Editing a nanobody against curlin

The target is a curlin from Hyphomicrobiales, or possibly one domain of it.

Target sequence: MTSRITNTMMAALAAALIASTALPDPASAGGSVSFSHTPSSDRSVRALRAGLQFYSLYKGLKNGANIRQRGWNNAAGIAQYGSGNQGIIRQKGSGHSATLRQTGKENAYGIFQFGKNTSANVSQYGNGQAGTTFQFGW

Starting nanobody: EVQLQESGGGLVQAGGSLRLSCAASGSLASFDFAGWYRQAPGKQREVVAVIDIGGIPYYVDSVKGRFTISRDNAKNTVYLQMNSLKPEDTAVYYCNVEFDTDDKPGEWGKGTLVTVSS

Here is the predicted structure of the unmutated complex.
């Protein structure tokens, strides 16, 4: 971790777009599951924010907006407006689509997509909020 | 290579309890995300519970308050404690894990049968 990278991102889009071809998400065979956790108590929010920070350190991710893609036909974007926001999108597999918009200060969100053909669009508006979305498709 | 071993299924009377285990073995067995799924005869596979790397559990509504998912990272094992079992819980239960490396696809277990008699 180095403080020299702290100028990651004020009003700028912190987009790490991967040149992938997105597949359509029609009614396909198989199944999927999606869970979101957006705590409301101050204690639970601080715990989740700390957990996302530890996850970032564990995976070697930089502060700000981080997109990590493995596989094919995955598409992701993070837009951050304000300061101190932490956005994580991890896609593993194929055909995933995710967007994350964070407006305000000190918000944190992680979107984690595995398997096939999941889709998530998340917006945070406010300060000091935290959340995660986990998706698995088969 | 990683192998998944489910255990703990069996026959139990309604109101009873079972504990399922899913252990990953092999050199790259640590996981970021794991879950239990079930498939009853004539039905599609459905989610039961999942647990993330931070230990936050998620449950389908039909099992909330009765089932508890947990993980033991030292043993690379995920558990499903099933209490107050109902005949409707009868199914083959599968685990699925997503490993903490990006170079390896997730794995399904072979399944363990749970039968709940009335």

Numbering runs sequentially along each chain and follows no antibody scheme. All structures and outcomes described here are computed, and none has been measured.

The target's site includes strands bearing aromatic residues (Phe35, Phe112, Phe114, Phe134, Phe136, Trp138) and basic ones (Arg68, Arg70, Arg90, Lys92), along with a helical stretch carrying Gly51, Leu52, Tyr55, Tyr58 and Lys59. The nanobody meets it with its three CDR loops and part of its framework. Each step modifies the working design, the best so far, which is at first the starting nanobody.

Step 1. G54L replaces a CDR2 glycine that has no lasting contact with the target. The variant is predicted to bind far better and becomes the working design. The leucine rests against target Gly51 and Leu52, while binder Asp100 gains a salt bridge to target Lys59. Burying more nonpolar surface on the helix probably accounts for much of the gain.

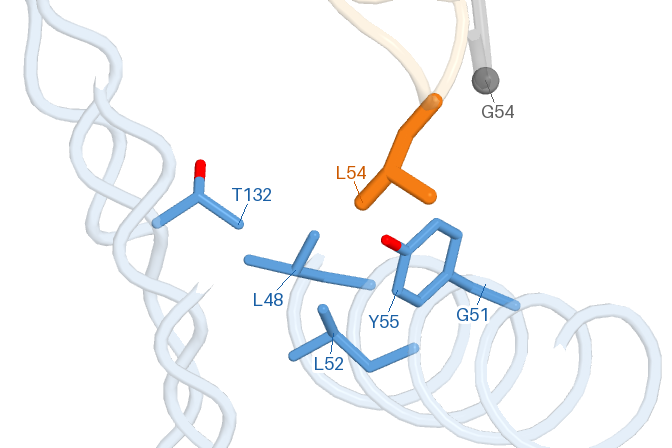
G54L beside target Gly51, Leu52 and Tyr55, with the old side chain gray, the new one orange and target residues blue. Only one of the repeated predictions is pictured each time, with dashes for its possible hydrogen bonds; the text goes by what most predictions agree on, which may be fewer bonds.

Step 2. I53K/Y58R puts positive charges into CDR2, where Ile53 touches target Tyr55, and the binder's Tyr58 lies against target Phe35 and His37 and hydrogen-bonds to Thr132. Predicted binding is far worse, and the pair is dropped. No reliable pose emerges, so the new contacts are unknown. Charge may suit these aromatic neighbours poorly, but neither edit can be singled out.

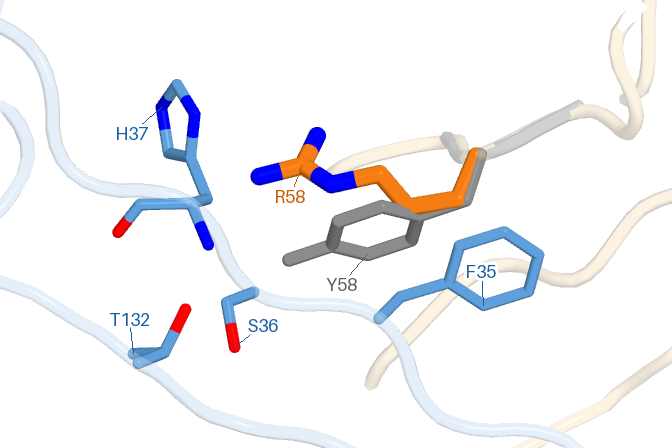
Y58R laid onto the earlier pose, near target Phe35, His37 and Thr132.

Step 3. D103N neutralizes a CDR3 aspartate that forms a salt bridge with target Arg70. This version is predicted to bind worse, so the aspartate stays. Asparagine still hydrogen-bonds to the arginine, which suggests that the cost lies in the lost charge attraction.

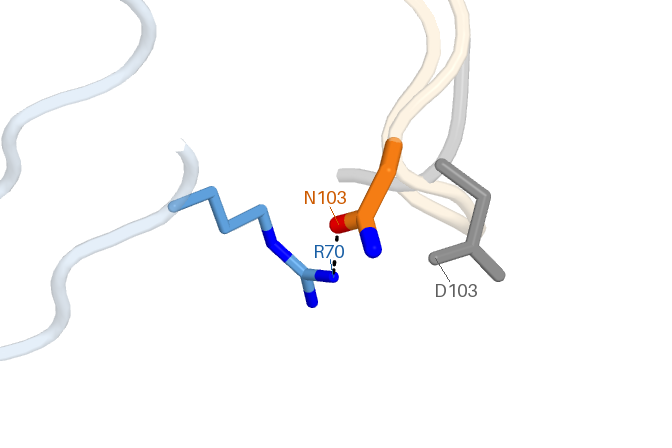
D103N beside target Arg70.

Step 4. F33V/D100V alters CDR1 Phe33, which sits against target Phe114, Phe134 and Phe136, and CDR3 Asp100, which holds target Lys59 by a salt bridge and a backbone hydrogen bond. The result is predicted to bind far worse and is discarded. In a shifted pose, binder Val33 reaches only Phe136, while Val100 meets target Phe112 and Phe114 and makes a backbone hydrogen bond with Arg90. Reduced packing in CDR1, the lost charge or both could be responsible.

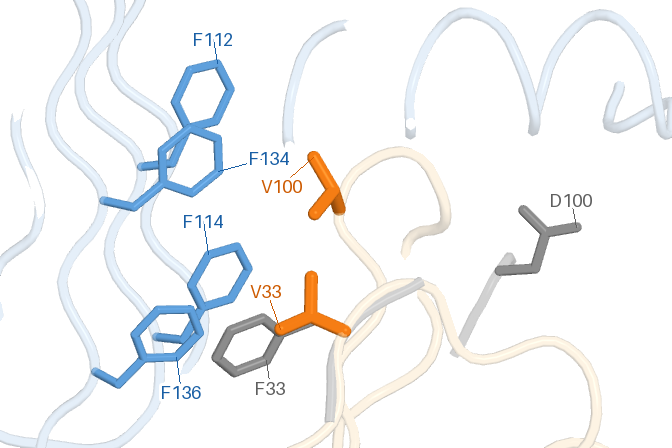
F33V/D100V near target Phe112, Phe114, Phe134 and Phe136, with the old binder laid onto the new pose.

Step 5. D52E lengthens a CDR2 aspartate that touches target Phe134. Predicted binding is about the same, and the edit is not kept. Glutamate meets the same ring, and small gains and losses elsewhere may cancel.

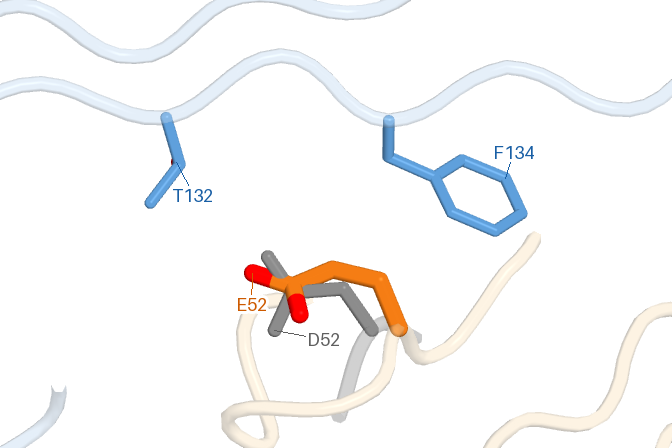
D52E beside target Thr132 and Phe134.

Step 6. I53F/N96D enlarges the CDR2 residue against target Tyr55 and puts a charge on CDR3 Asn96, which contacts target Phe136. The pair is predicted to bind worse and is set aside. The new phenylalanine adds target Phe112 and Phe134 to its neighbours, but the pose moves, Asp96 makes no stable contact, and framework Tyr37 leaves target Phe136 and Trp138. Those losses plausibly outweigh the added packing.

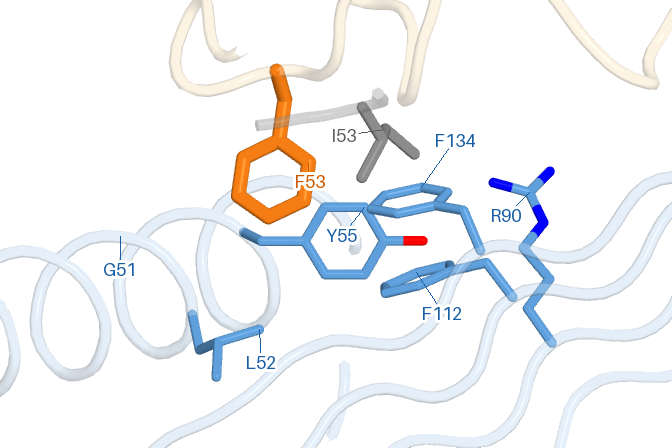
I53F among target Tyr55, Phe112 and Phe134.

Step 7. E98Y replaces a CDR3 glutamate that forms a salt bridge with target Lys92 and leans on Phe114. With tyrosine, the nanobody is predicted to bind far worse, and the working design stands. The complex cannot be placed with confidence, so contacts offer no explanation, though the ring may be too bulky here.

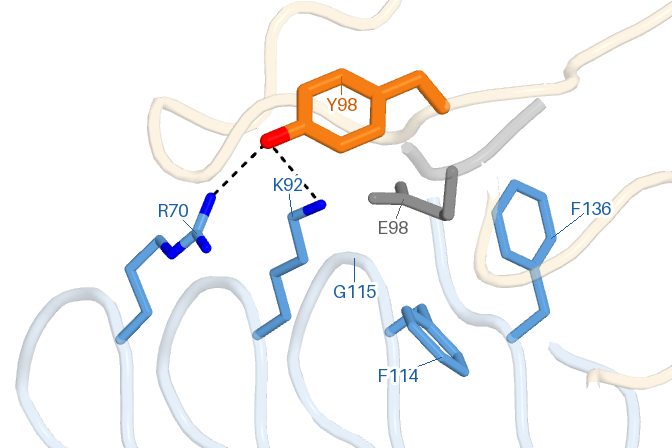
E98Y near target Lys92, Phe114 and Phe136.

Step 8. D32E/F33L changes neighbours in CDR1: Asp32 forms salt bridges with target Lys59 and Arg90, and Phe33 contacts target Phe114, Phe134 and Phe136. The variant is predicted to bind far better, and both edits join G54L in the working design. Glu32 keeps the bridge to Arg90, hydrogen-bonds to target Tyr55 and lies against Phe114, while Leu33 retains Phe114 and Phe134. A longer acid beside a smaller hydrophobe may fit more closely, enough to offset the salt bridges lost by binder Asp100 and Asp103. The edits' contributions cannot be separated.

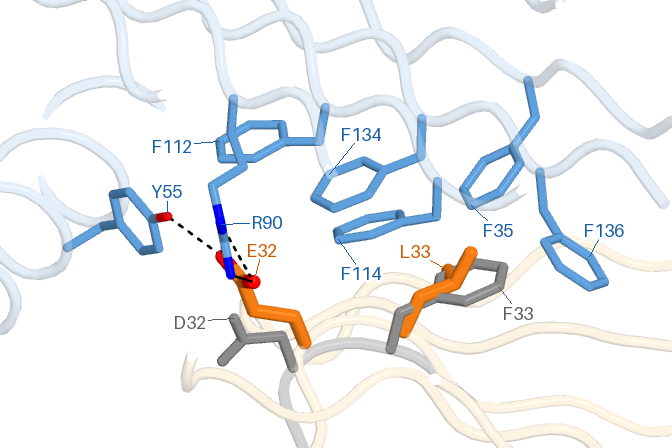
D32E/F33L near target Tyr55, Arg90, Phe114 and Phe134, with the old binder laid onto the new pose.

Step 9. K104T shortens a CDR3 lysine that shares a backbone hydrogen bond with target Lys92. The prediction hardly changes, and lysine is retained. Threonine makes the same bond, which presumably depends little on this side chain.

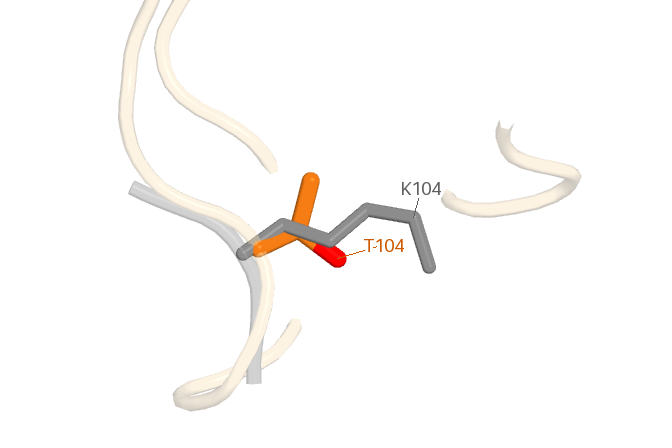
K104T, with no target residue close enough to draw.

Step 10. I53P/D100K replaces the CDR2 isoleucine on target Tyr55 and reverses the charge of CDR3 Asp100, which now touches and hydrogen-bonds to the target's Tyr58 and keeps its backbone bond with Lys59. The variant is predicted to bind about as well and is not adopted. Proline contacts target Tyr55, Phe112 and Phe114, while lysine preserves the aspartate's contacts except the hydrogen bond to Tyr58. Added packing may balance that loss.

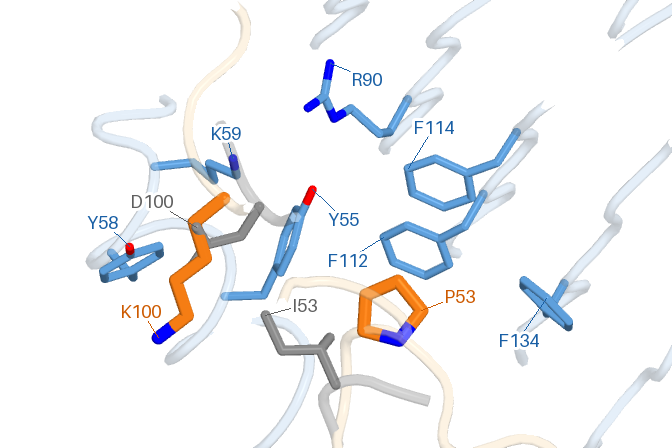
I53P/D100K near target Tyr55, Tyr58, Lys59, Phe112 and Phe114.

Step 11. K104Y puts an aromatic ring at the CDR3 position with the backbone bond to target Lys92. Predicted binding is essentially unchanged, so lysine remains. The bond persists again, consistent with a side chain that contributes little to the interface.

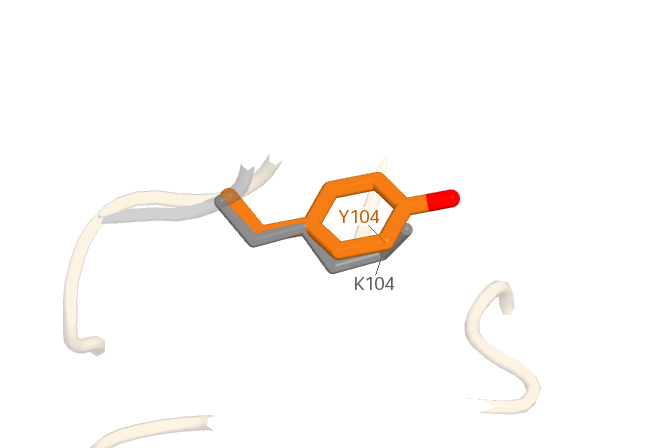
K104Y, with no target residue near enough to show.

Step 12. L54I/D100E moves the branch point of the CDR2 leucine lying on target Gly51 and extends the CDR3 aspartate at target Tyr58 and Lys59. Together the edits are predicted to make binding worse, and neither is kept. Glu100 preserves the old contacts and adds a backbone hydrogen bond with target Arg90, but Ile54 only grazes target Leu48, Leu52 and Thr132. Looser packing there is the likelier cause, although neither edit is tested alone.

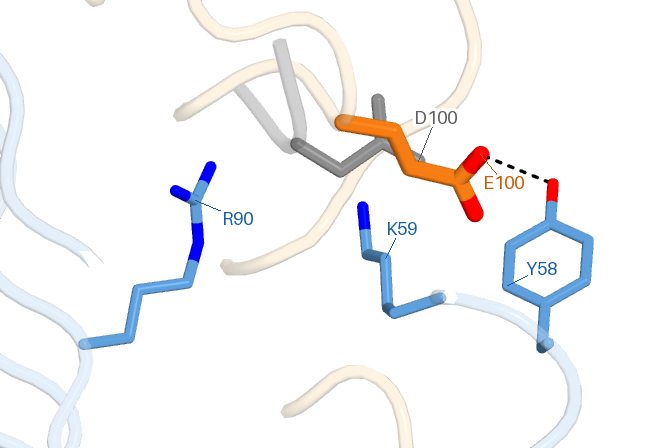
D100E beside target Tyr58, Lys59 and Arg90.

Step 13. D52S/E98Q removes the charges of CDR2 Asp52, on target Phe134, and CDR3 Glu98, which pairs with target Lys92 and touches Phe114. This design is predicted to bind better and becomes the working design. Ser52 stays on Phe134, and Gln98 gives up the salt bridge but contacts both Phe114 and Phe136. Binder Glu32 also gains a salt bridge to target Lys59, and Ile53 and Leu54 pack more widely. Neutral groups cost less to strip of water than acids, which may favor them beside these rings, though the credit belongs to the pair.

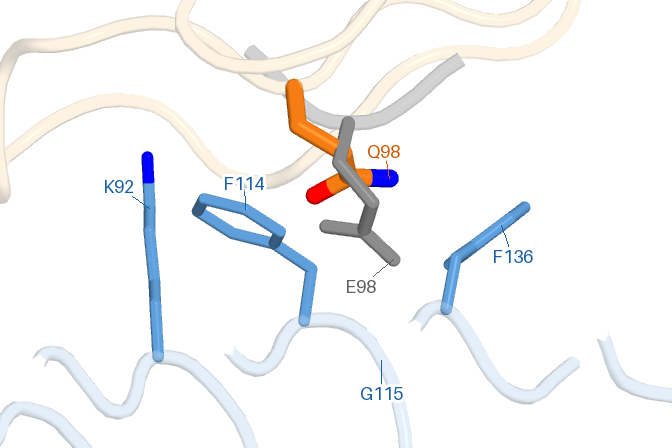
E98Q beside target Lys92, Phe114 and Phe136.

Step 14. S52K/L54M lengthens both Ser52, on target Phe134, and its CDR2 neighbour Leu54, now against target Gly51, Thr132 and Phe134. The variant is predicted to bind worse and is dropped. Lysine still touches Phe134, and methionine reaches further, to target Leu48, Leu52, Tyr55 and Phe112, but binder Glu32 loses its bridge to Lys59. A charge beside the aromatic ring, or crowding by the longer side chains, may outweigh the broader contact.

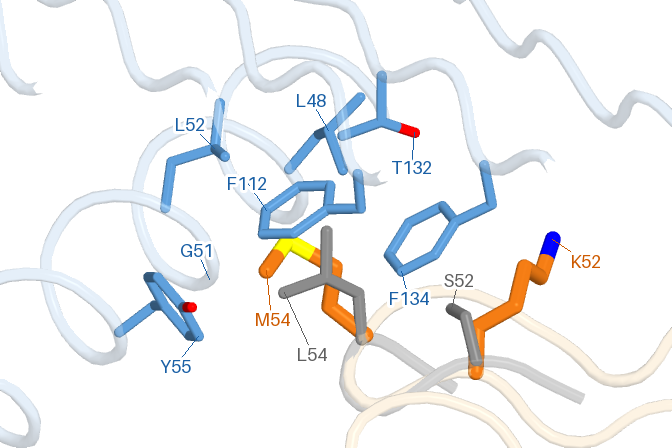
S52K/L54M among target Leu48, Gly51, Leu52, Tyr55, Phe112 and Phe134.

Step 15. Y58D/N96R introduces charges at the binder's Tyr58 in CDR2, now lying on target Val33 and Phe35, and at CDR3 Asn96, on target Phe136. Binding is predicted to be far worse, leaving the working design unchanged. Asp58 keeps only Phe35 and Arg96 stays on Phe136, while the pose shifts and binder Leu33, Ile53 and Leu54 lose some packing. This nonpolar surface probably offers charged groups little in return for burial.

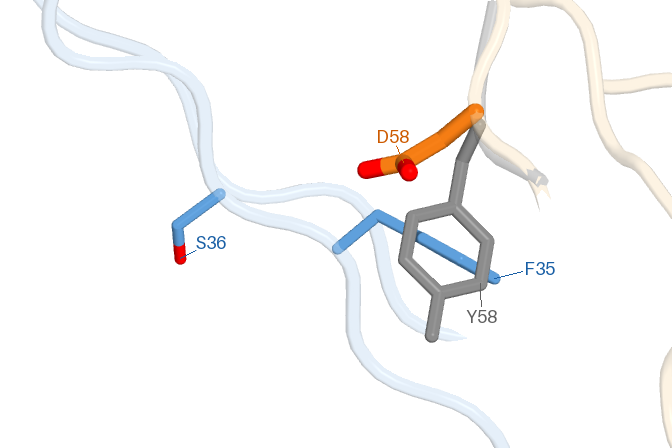
Y58D near target Phe35 and Ser36, with the old binder laid onto the new pose.

The best design overall carries D32E/F33L/D52S/G54L/E98Q. It is predicted to bind far better than the starting nanobody, and its interface is modelled with confidence.

Final sequence: EVQLQESGGGLVQAGGSLRLSCAASGSLASFELAGWYRQAPGKQREVVAVISILGIPYYVDSVKGRFTISRDNAKNTVYLQMNSLKPEDTAVYYCNVQFDTDDKPGEWGKGTLVTVSS

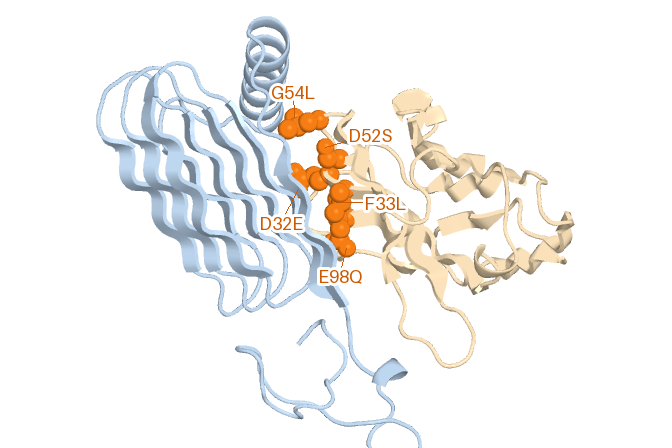
The final complex, with the target pale blue, the binder pale orange and side chains that differ from the start as orange spheres.

The predictions favor a binder that covers the target's aromatic strands and adjoining helix with uncharged side chains. Leucine at binder position 54 has the clearest support. Leu33, Ser52 and Gln98 are favored as members of paired edits, and Ile53, Tyr58, Asn96 and framework Tyr37 and Trp108 supply further packing. Acids suit the basic residues, with binder Glu32 facing target Lys59 and Arg90, and binder Asp102 facing Arg68 and Arg90. Aspartate is also preferred to asparagine at 103, although its salt bridge does not persist. CDR3 holds target Lys92 through backbone hydrogen bonds, and position 104 tolerates varied side chains.

The predictions disfavor tyrosine at binder position 98 and, on the evidence of paired edits, charges at 58 and 96, valine at 33, lysine at 52, and isoleucine or methionine at 54. Extra contacts at one position appear to be worth little when they come with losses across the rest of the interface.